Antibody mutations at the surface of an OmpR/PhoB-type domain

The surface covered by this antibody ran from a loop near the start of the target's chain, along a helix with both charged and hydrophobic side chains, and across to the end of another helix. The target was a bacterial OmpR/PhoB-type domain-containing protein, and the binder was an Fv, a pair of heavy and light variable domains. All structures and binding outcomes here were computational estimates, and none was measured.

The target sequence: MNGREVKLTRKEFDLLADLLRNRGRVQRRERLLQRVWGYEYPGETRTVDVHVRRLRKKLGPPADDWIETVVGVGYRVRAGD

The starting antibody: VH: EVQLLESGGGLVQPGGSLRLSCAASGFTFSEYNMMWVRQAPGKGLEWVSGISFNGGITVYADSVKGRFTISRDNSKNTLYLQMNSLRAEDTAVYYCAYTSFLGGQYVGFGIWGQGTMVTVSS VL: DIQMTQSPSTLSASVGDRVTITCRASQSVGSDLAWYQQKPGKAPKLLIYKASSLQSGVPSRFSGSGSGTEFTLTISSLQPDDFATYYCQQYDDSWTFGQGTKVEIK

Residues are numbered sequentially along each chain, without an antibody numbering scheme. Those labelled heavy or light belong to the antibody.

In the starting model, heavy CDR-H2 lay against the target's Phe13, Leu16, Ala17, Leu20 and Arg21, while heavy CDR-H3 reached target Arg10 and Gly38. The light chain met target Arg10 and Lys11 with aspartates and aromatic rings. Each variant was compared with the parent, meaning the best design up to that point.

The first variant combined heavy asparagine 33 to serine with heavy phenylalanine 53 to isoleucine, and was predicted to be strongly deleterious. In the parent, heavy Asn33 in CDR-H1 rested on target Phe13, and heavy Phe53 in CDR-H2 covered target Ala17, Leu20 and Arg21. Both replacements were smaller and may have left gaps against the helix, but the variant could not be placed reliably, and the blame could not be divided. The parent stayed.

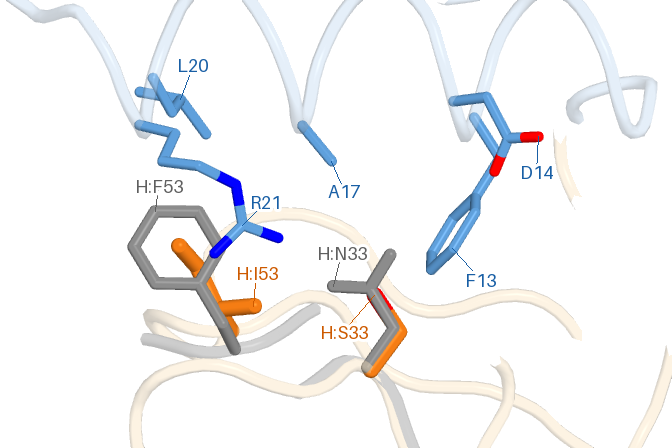
Heavy Asn33 to serine and Phe53 to isoleucine, laid onto the parent's pose near target Phe13, Ala17, Leu20 and Arg21, with old side chains gray, new ones orange and target residues blue. Throughout, dashed lines are the polar contacts of just the one model drawn; the description keeps to bonds found in a majority of the models.

Heavy tyrosine 106 to lysine, in CDR-H3, was expected to hurt badly. The tyrosine had lain against target Arg10, and with lysine no dependable binding arrangement emerged. A positive charge beside that arginine, with target Lys11 close by, was a plausible source of repulsion. The mutation was dropped.

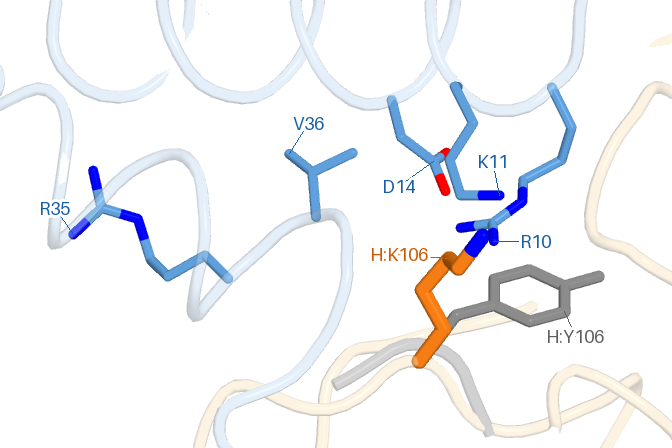
Heavy Tyr106 to lysine, laid onto the parent's pose near target Arg10, Lys11 and Asp14.

Next came heavy glycine 56 to isoleucine with light tyrosine 91 to phenylalanine, a pair predicted to strengthen binding greatly. The glycine, in CDR-H2, had only grazed the start of the target chain, whereas isoleucine reached target Trp66. Light Phe91, in CDR-L3, kept the tyrosine's packing and backbone hydrogen bond with target Arg10. The new hydrophobic contact was the more visible explanation, although neither mutation was tested alone. This variant became the parent.

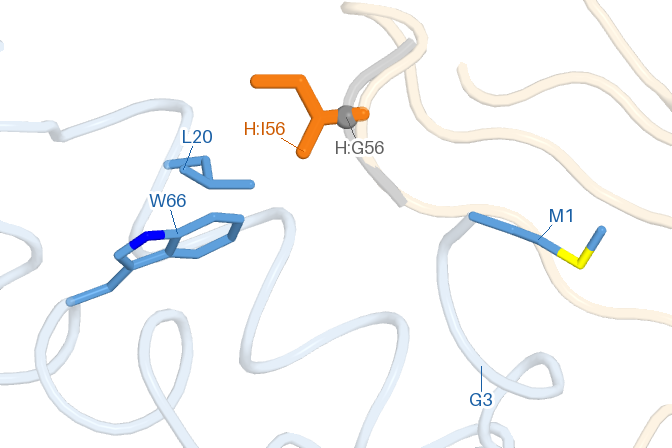
Heavy Gly56 to isoleucine, with target Met1, Gly3, Leu20 and Trp66.

Heavy glutamine 105 to proline was predicted to be beneficial, and was carried forward. The glutamine had touched target Gly38, while the proline made no lasting contact in this model, so the contacts did not explain the gain. Proline restricts the backbone, and it may have held CDR-H3 in a suitable shape.

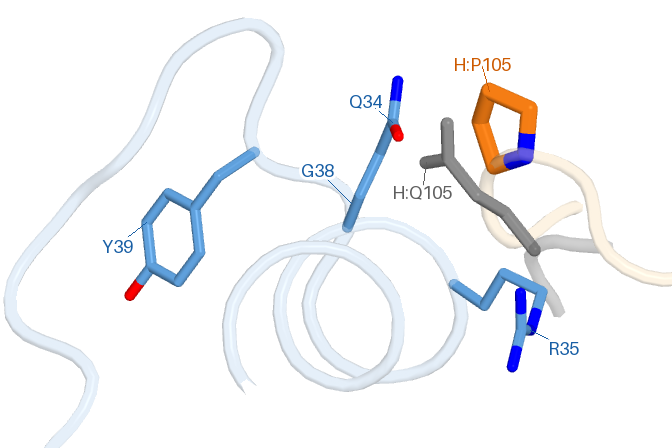
Heavy Gln105 to proline, with target Gln34, Arg35, Gly38 and Tyr39.

For heavy phenylalanine 101 to tryptophan, the prediction was neutral. Neither ring at this CDR-H3 position engaged the target consistently, so the extra aromatic surface apparently had nothing to cover. The parent kept its phenylalanine.

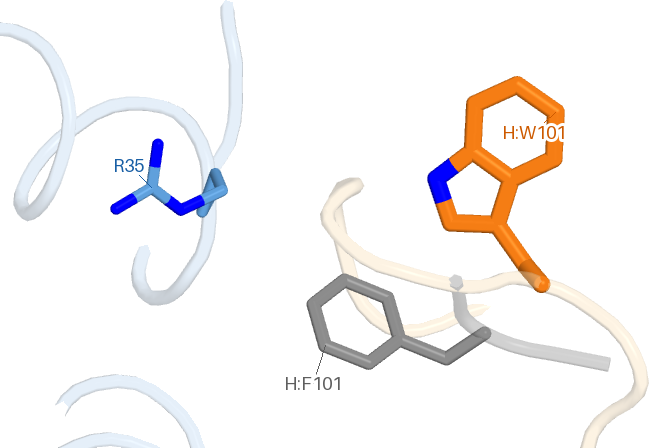
Heavy Phe101 to tryptophan, with target Arg35.

Heavy tyrosine 106 to glutamine was expected to help. In the current parent, the tyrosine lay against both Arg10 and Asp14 of the target. Glutamine kept only the Asp14 contact, and its neighbor, heavy Pro105, now settled on target Val36. A slimmer, uncharged side chain may have let the loop approach without the repulsion suspected for lysine. This became the new parent.

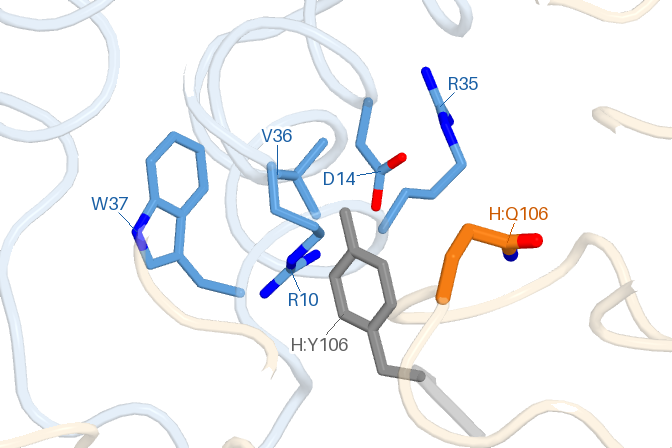
Heavy Tyr106 to glutamine, with target Arg10, Asp14 and Val36.

Pairing heavy phenylalanine 53 to valine with heavy threonine 58 to phenylalanine was predicted to weaken binding sharply. Valine still reached target Arg21 but gave up Ala17 and Leu20. Heavy Phe58 lay on target Gly3 and Arg4, where the threonine had only brushed Val6. Although heavy Asn54 picked up target Leu20, contacts with target Glu5, Ala17 and Trp37 disappeared elsewhere. Poorer coverage of the helix was a likely contributor, but the bulky new ring could also have disturbed the fit. Neither mutation was kept.

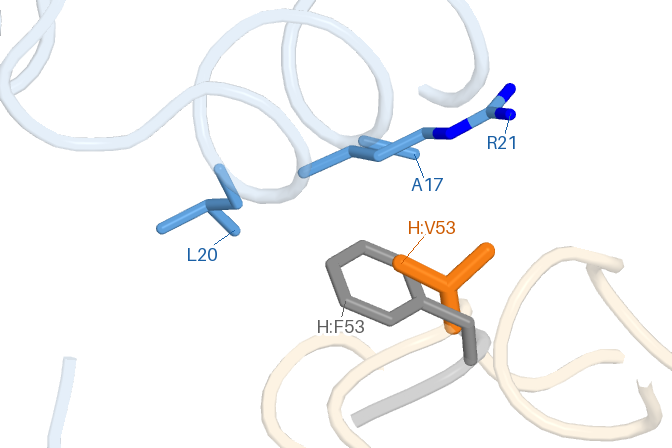
Heavy Phe53 to valine, with target Ala17, Leu20 and Arg21.

On the light chain, aspartate 32 to asparagine together with aspartate 92 to glutamate was predicted to be deleterious. Light Asp32, in CDR-L1, had formed salt bridges with target Arg10 and Lys11, and asparagine offered only a hydrogen bond to Arg10. Light Glu92, in CDR-L3, preserved its predecessor's salt bridge to target Lys11. Removing a negative charge from this basic patch seemed the likelier cost, though the pairing left that unproven. The parent was unchanged.

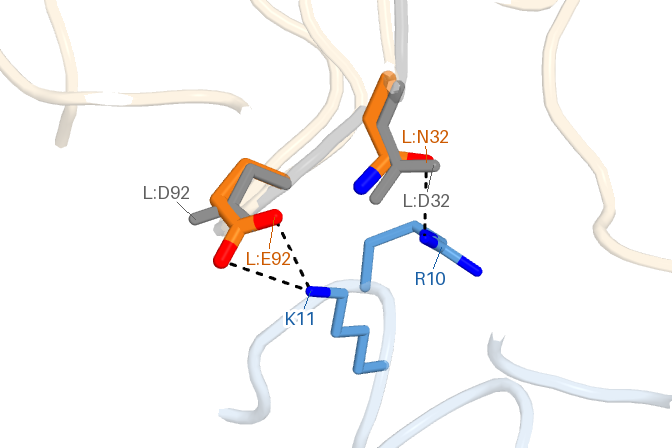
Light Asp32 to asparagine and Asp92 to glutamate, with target Arg10 and Lys11.

Heavy proline 105 to threonine was expected to hurt considerably and was set aside. By now the proline sat against target Val36, Trp37 and Gly38, at the end of a helix. Threonine only skimmed that region, and heavy Gln106 lost target Asp14 as well. The spread of the damage suggested that proline supported the loop's shape besides supplying a contact.

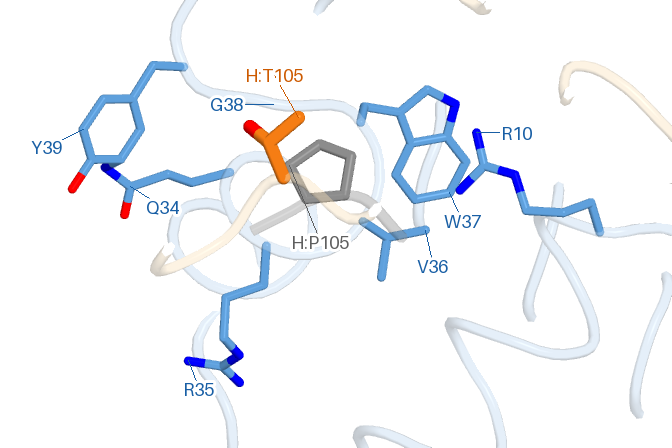
Heavy Pro105 to threonine, with target Val36, Trp37, Gly38 and their neighbors.

A variant carrying heavy leucine 102 to isoleucine and heavy proline 105 to valine was predicted to bind much more weakly. The leucine's faint contact with target Arg21 vanished, and of the proline's partners, valine retained only target Gly38. Light Asp92 gained a backbone hydrogen bond to target Lys11, evidently too little to compensate. The pattern hinted that a hydrophobic side chain could not simply stand in for proline's ring, though the isoleucine may have contributed. The pair was discarded.

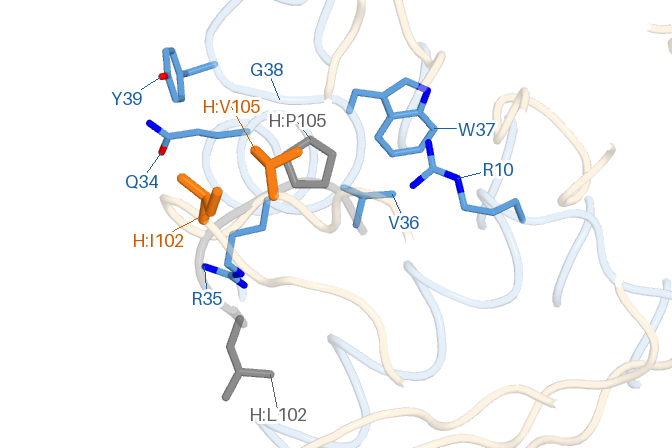
Heavy Pro105 to valine and Leu102 to isoleucine, with target Arg10 and the stretch from Gln34 to Tyr39.

Light aspartate 93 to leucine, in CDR-L3, was predicted to weaken binding. Like aspartate, leucine rested on target Thr9 and made a main-chain hydrogen bond with target Arg10. The visible loss lay elsewhere, in a salt bridge from light Asp1 to target Lys7. The aspartate's charge may also have mattered near so many basic residues, and it stayed in the parent.

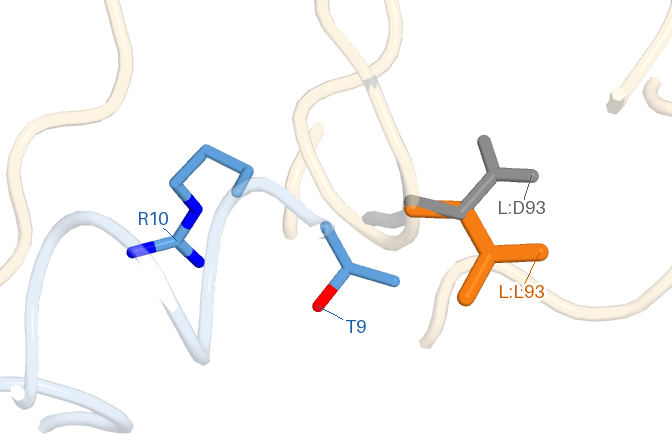
Light Asp93 to leucine, with target Thr9 and Arg10.

With light aspartate 93 to serine, the prediction was also deleterious. The main-chain bond to target Arg10 survived, but the packing on Thr9 did not. Since leucine had kept that packing and still fared worse than the parent, the missing negative charge was the simplest shared explanation, even though light Asp93 showed no salt bridge of its own. Serine was not adopted.

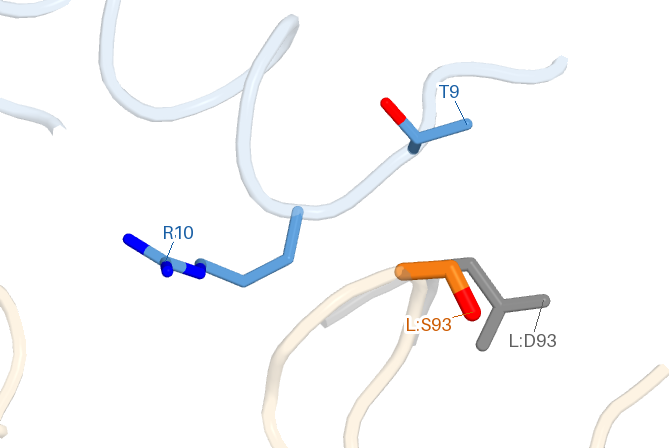
Light Asp93 to serine, with target Thr9 and Arg10.

Heavy isoleucine 56 to tyrosine was expected to make little difference. The isoleucine now touched target Leu20 and Trp66, and tyrosine kept both while adding Met1. Either side chain seemed able to cover this hydrophobic patch, and reaching the chain's end brought no clear benefit. Isoleucine remained.

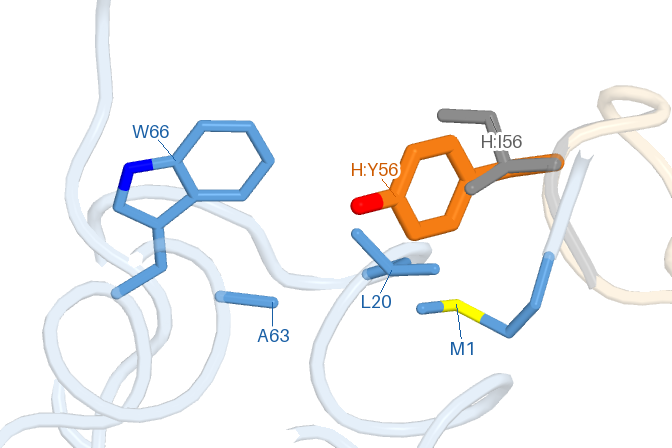
Heavy Ile56 to tyrosine, with target Met1, Leu20 and Trp66.

Heavy serine 52 to threonine, in CDR-H2, was predicted to strengthen binding. Serine had touched target Phe13, and threonine, larger by a methyl group, reached Ala17 too. Heavy Met35 gained contact with target Phe13, heavy Ile56 formed a main-chain hydrogen bond with target Arg4, and heavy Ile57 traded target Ala17 and Leu20 for Arg4. The salt bridge from light Asp1 to target Lys7 was lost, which suggested it was dispensable. The methyl probably filled a small gap and reseated the loop. This variant took over as parent.

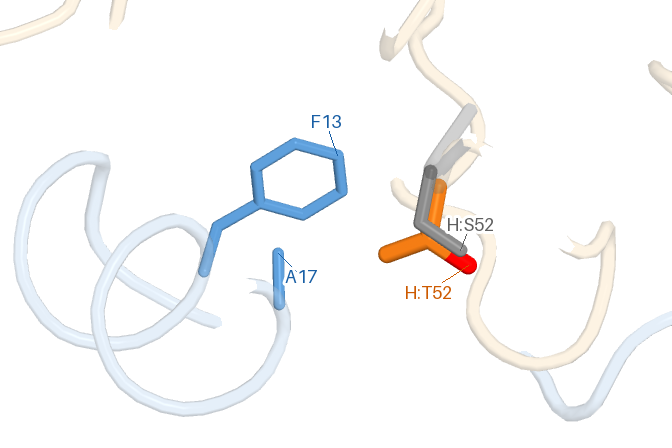
Heavy Ser52 to threonine, with target Phe13 and Ala17.

Heavy phenylalanine 53 to isoleucine, combined with heavy proline 105 to aspartate, was predicted to be severely deleterious and was rejected. The model gave no trustworthy placement, so the new contacts were unknown. The variant removed both the ring covering target Ala17, Leu20 and Arg21 and the proline against target Val36 to Gly38. Either change could have been responsible.

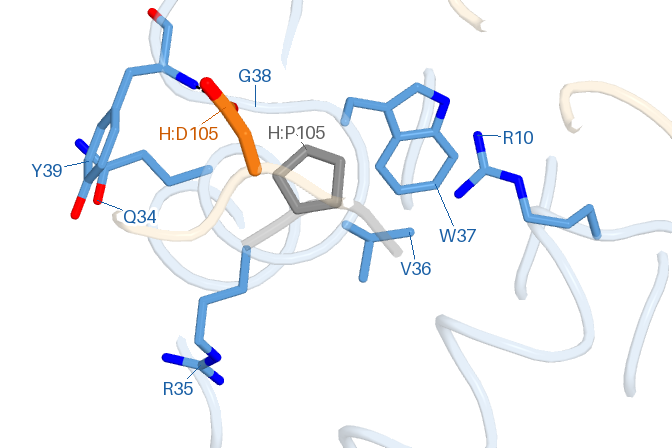
Heavy Pro105 to aspartate, with target Val36, Trp37, Gly38 and their neighbors.

On its own, heavy phenylalanine 53 to methionine was expected to hurt. Methionine held on to target Ala17 and Arg21 but missed Leu20. Heavy Ile56 picked up that leucine, while heavy Ile57 lost target Trp66. This isolated change suggested that a broad, flat ring covered the helix better than a flexible chain, in keeping with the paired variants containing isoleucine or valine here. Phenylalanine was retained.

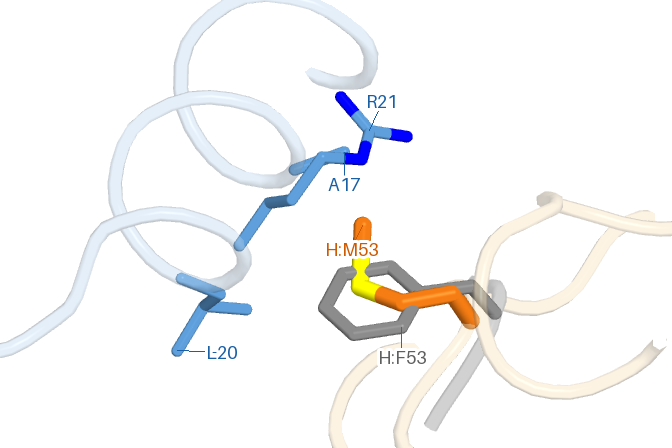
Heavy Phe53 to methionine, with target Ala17, Leu20 and Arg21.

Heavy threonine 58 to isoleucine was predicted to be neutral. In this parent, threonine touched target Gly3, paired main chain to main chain with target Arg4 and Val6, and made further hydrogen bonds to the backbone of Arg4 and Glu5. Isoleucine lost only those further bonds. Nearby, heavy Lys65 gained a salt bridge to target Glu5, and heavy Ile57 let go of Arg4. The changes may have balanced, or the main-chain pairing may have mattered most. The parent stood.

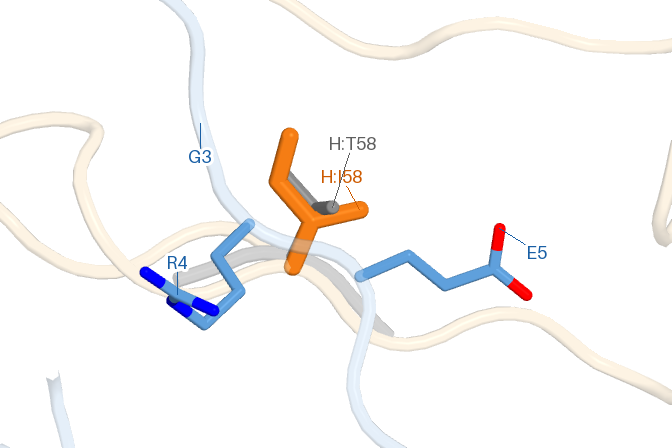
Heavy Thr58 to isoleucine, with target Gly3, Arg4 and Glu5.

Heavy isoleucine 51 to valine was expected neither to help nor to hurt, and was not taken up. Both side chains made only glancing contact with target Phe13, so trimming a carbon probably changed little. Heavy Thr52 lost its contact with target Ala17 without a clear penalty, a caution against crediting that contact alone for the earlier gain.

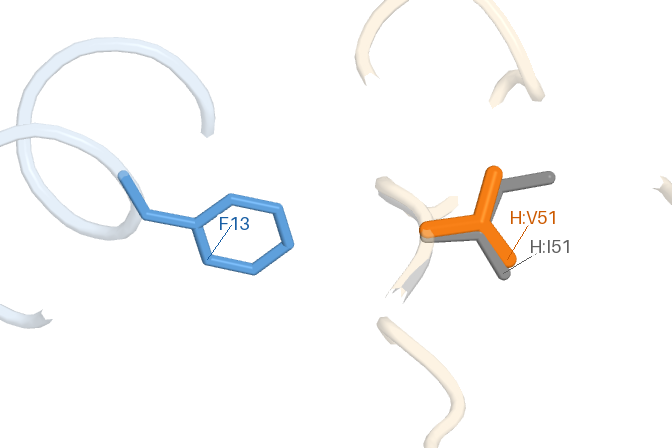
Heavy Ile51 to valine, with target Phe13.

The best design overall was thus the parent that emerged with heavy Thr52, and it also carried heavy Ile56, Pro105 and Gln106 and light Phe91. Its interface was modelled with confidence, and it was predicted to bind much more strongly than the starting antibody.

Its sequence: VH: EVQLLESGGGLVQPGGSLRLSCAASGFTFSEYNMMWVRQAPGKGLEWVSGITFNGIITVYADSVKGRFTISRDNSKNTLYLQMNSLRAEDTAVYYCAYTSFLGGPQVGFGIWGQGTMVTVSS VL: DIQMTQSPSTLSASVGDRVTITCRASQSVGSDLAWYQQKPGKAPKLLIYKASSLQSGVPSRFSGSGSGTEFTLTISSLQPDDFATYYCQQFDDSWTFGQGTKVEIK

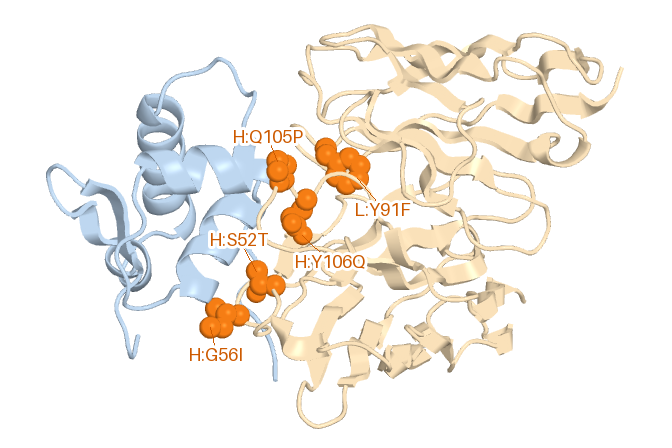
The whole final complex, with the target pale blue, the antibody pale orange and the side chains that differ from the start as orange spheres.

For this target, the predictions favored close hydrophobic coverage of Phe13, Ala17, Leu20 and Trp66. That meant phenylalanine at heavy 53, threonine over serine at heavy 52, and a substantial side chain such as isoleucine or tyrosine at heavy 56, although the gain there came alongside light Phe91. Heavy 58 accepted threonine or isoleucine, with its main chain paired to the target's opening loop.

In CDR-H3, they favored proline at heavy 105, against target Val36 to Gly38, and uncharged glutamine at heavy 106, beside target Asp14. Around target Arg10 and Lys11, they favored keeping the aspartates at light 32, 92 and 93, with the most direct evidence for light 93. The changes to avoid, by these predictions, were a positive charge at heavy 106, loss of the ring at heavy 53 or the proline at heavy 105, and removal of negative charge facing the target's basic patch.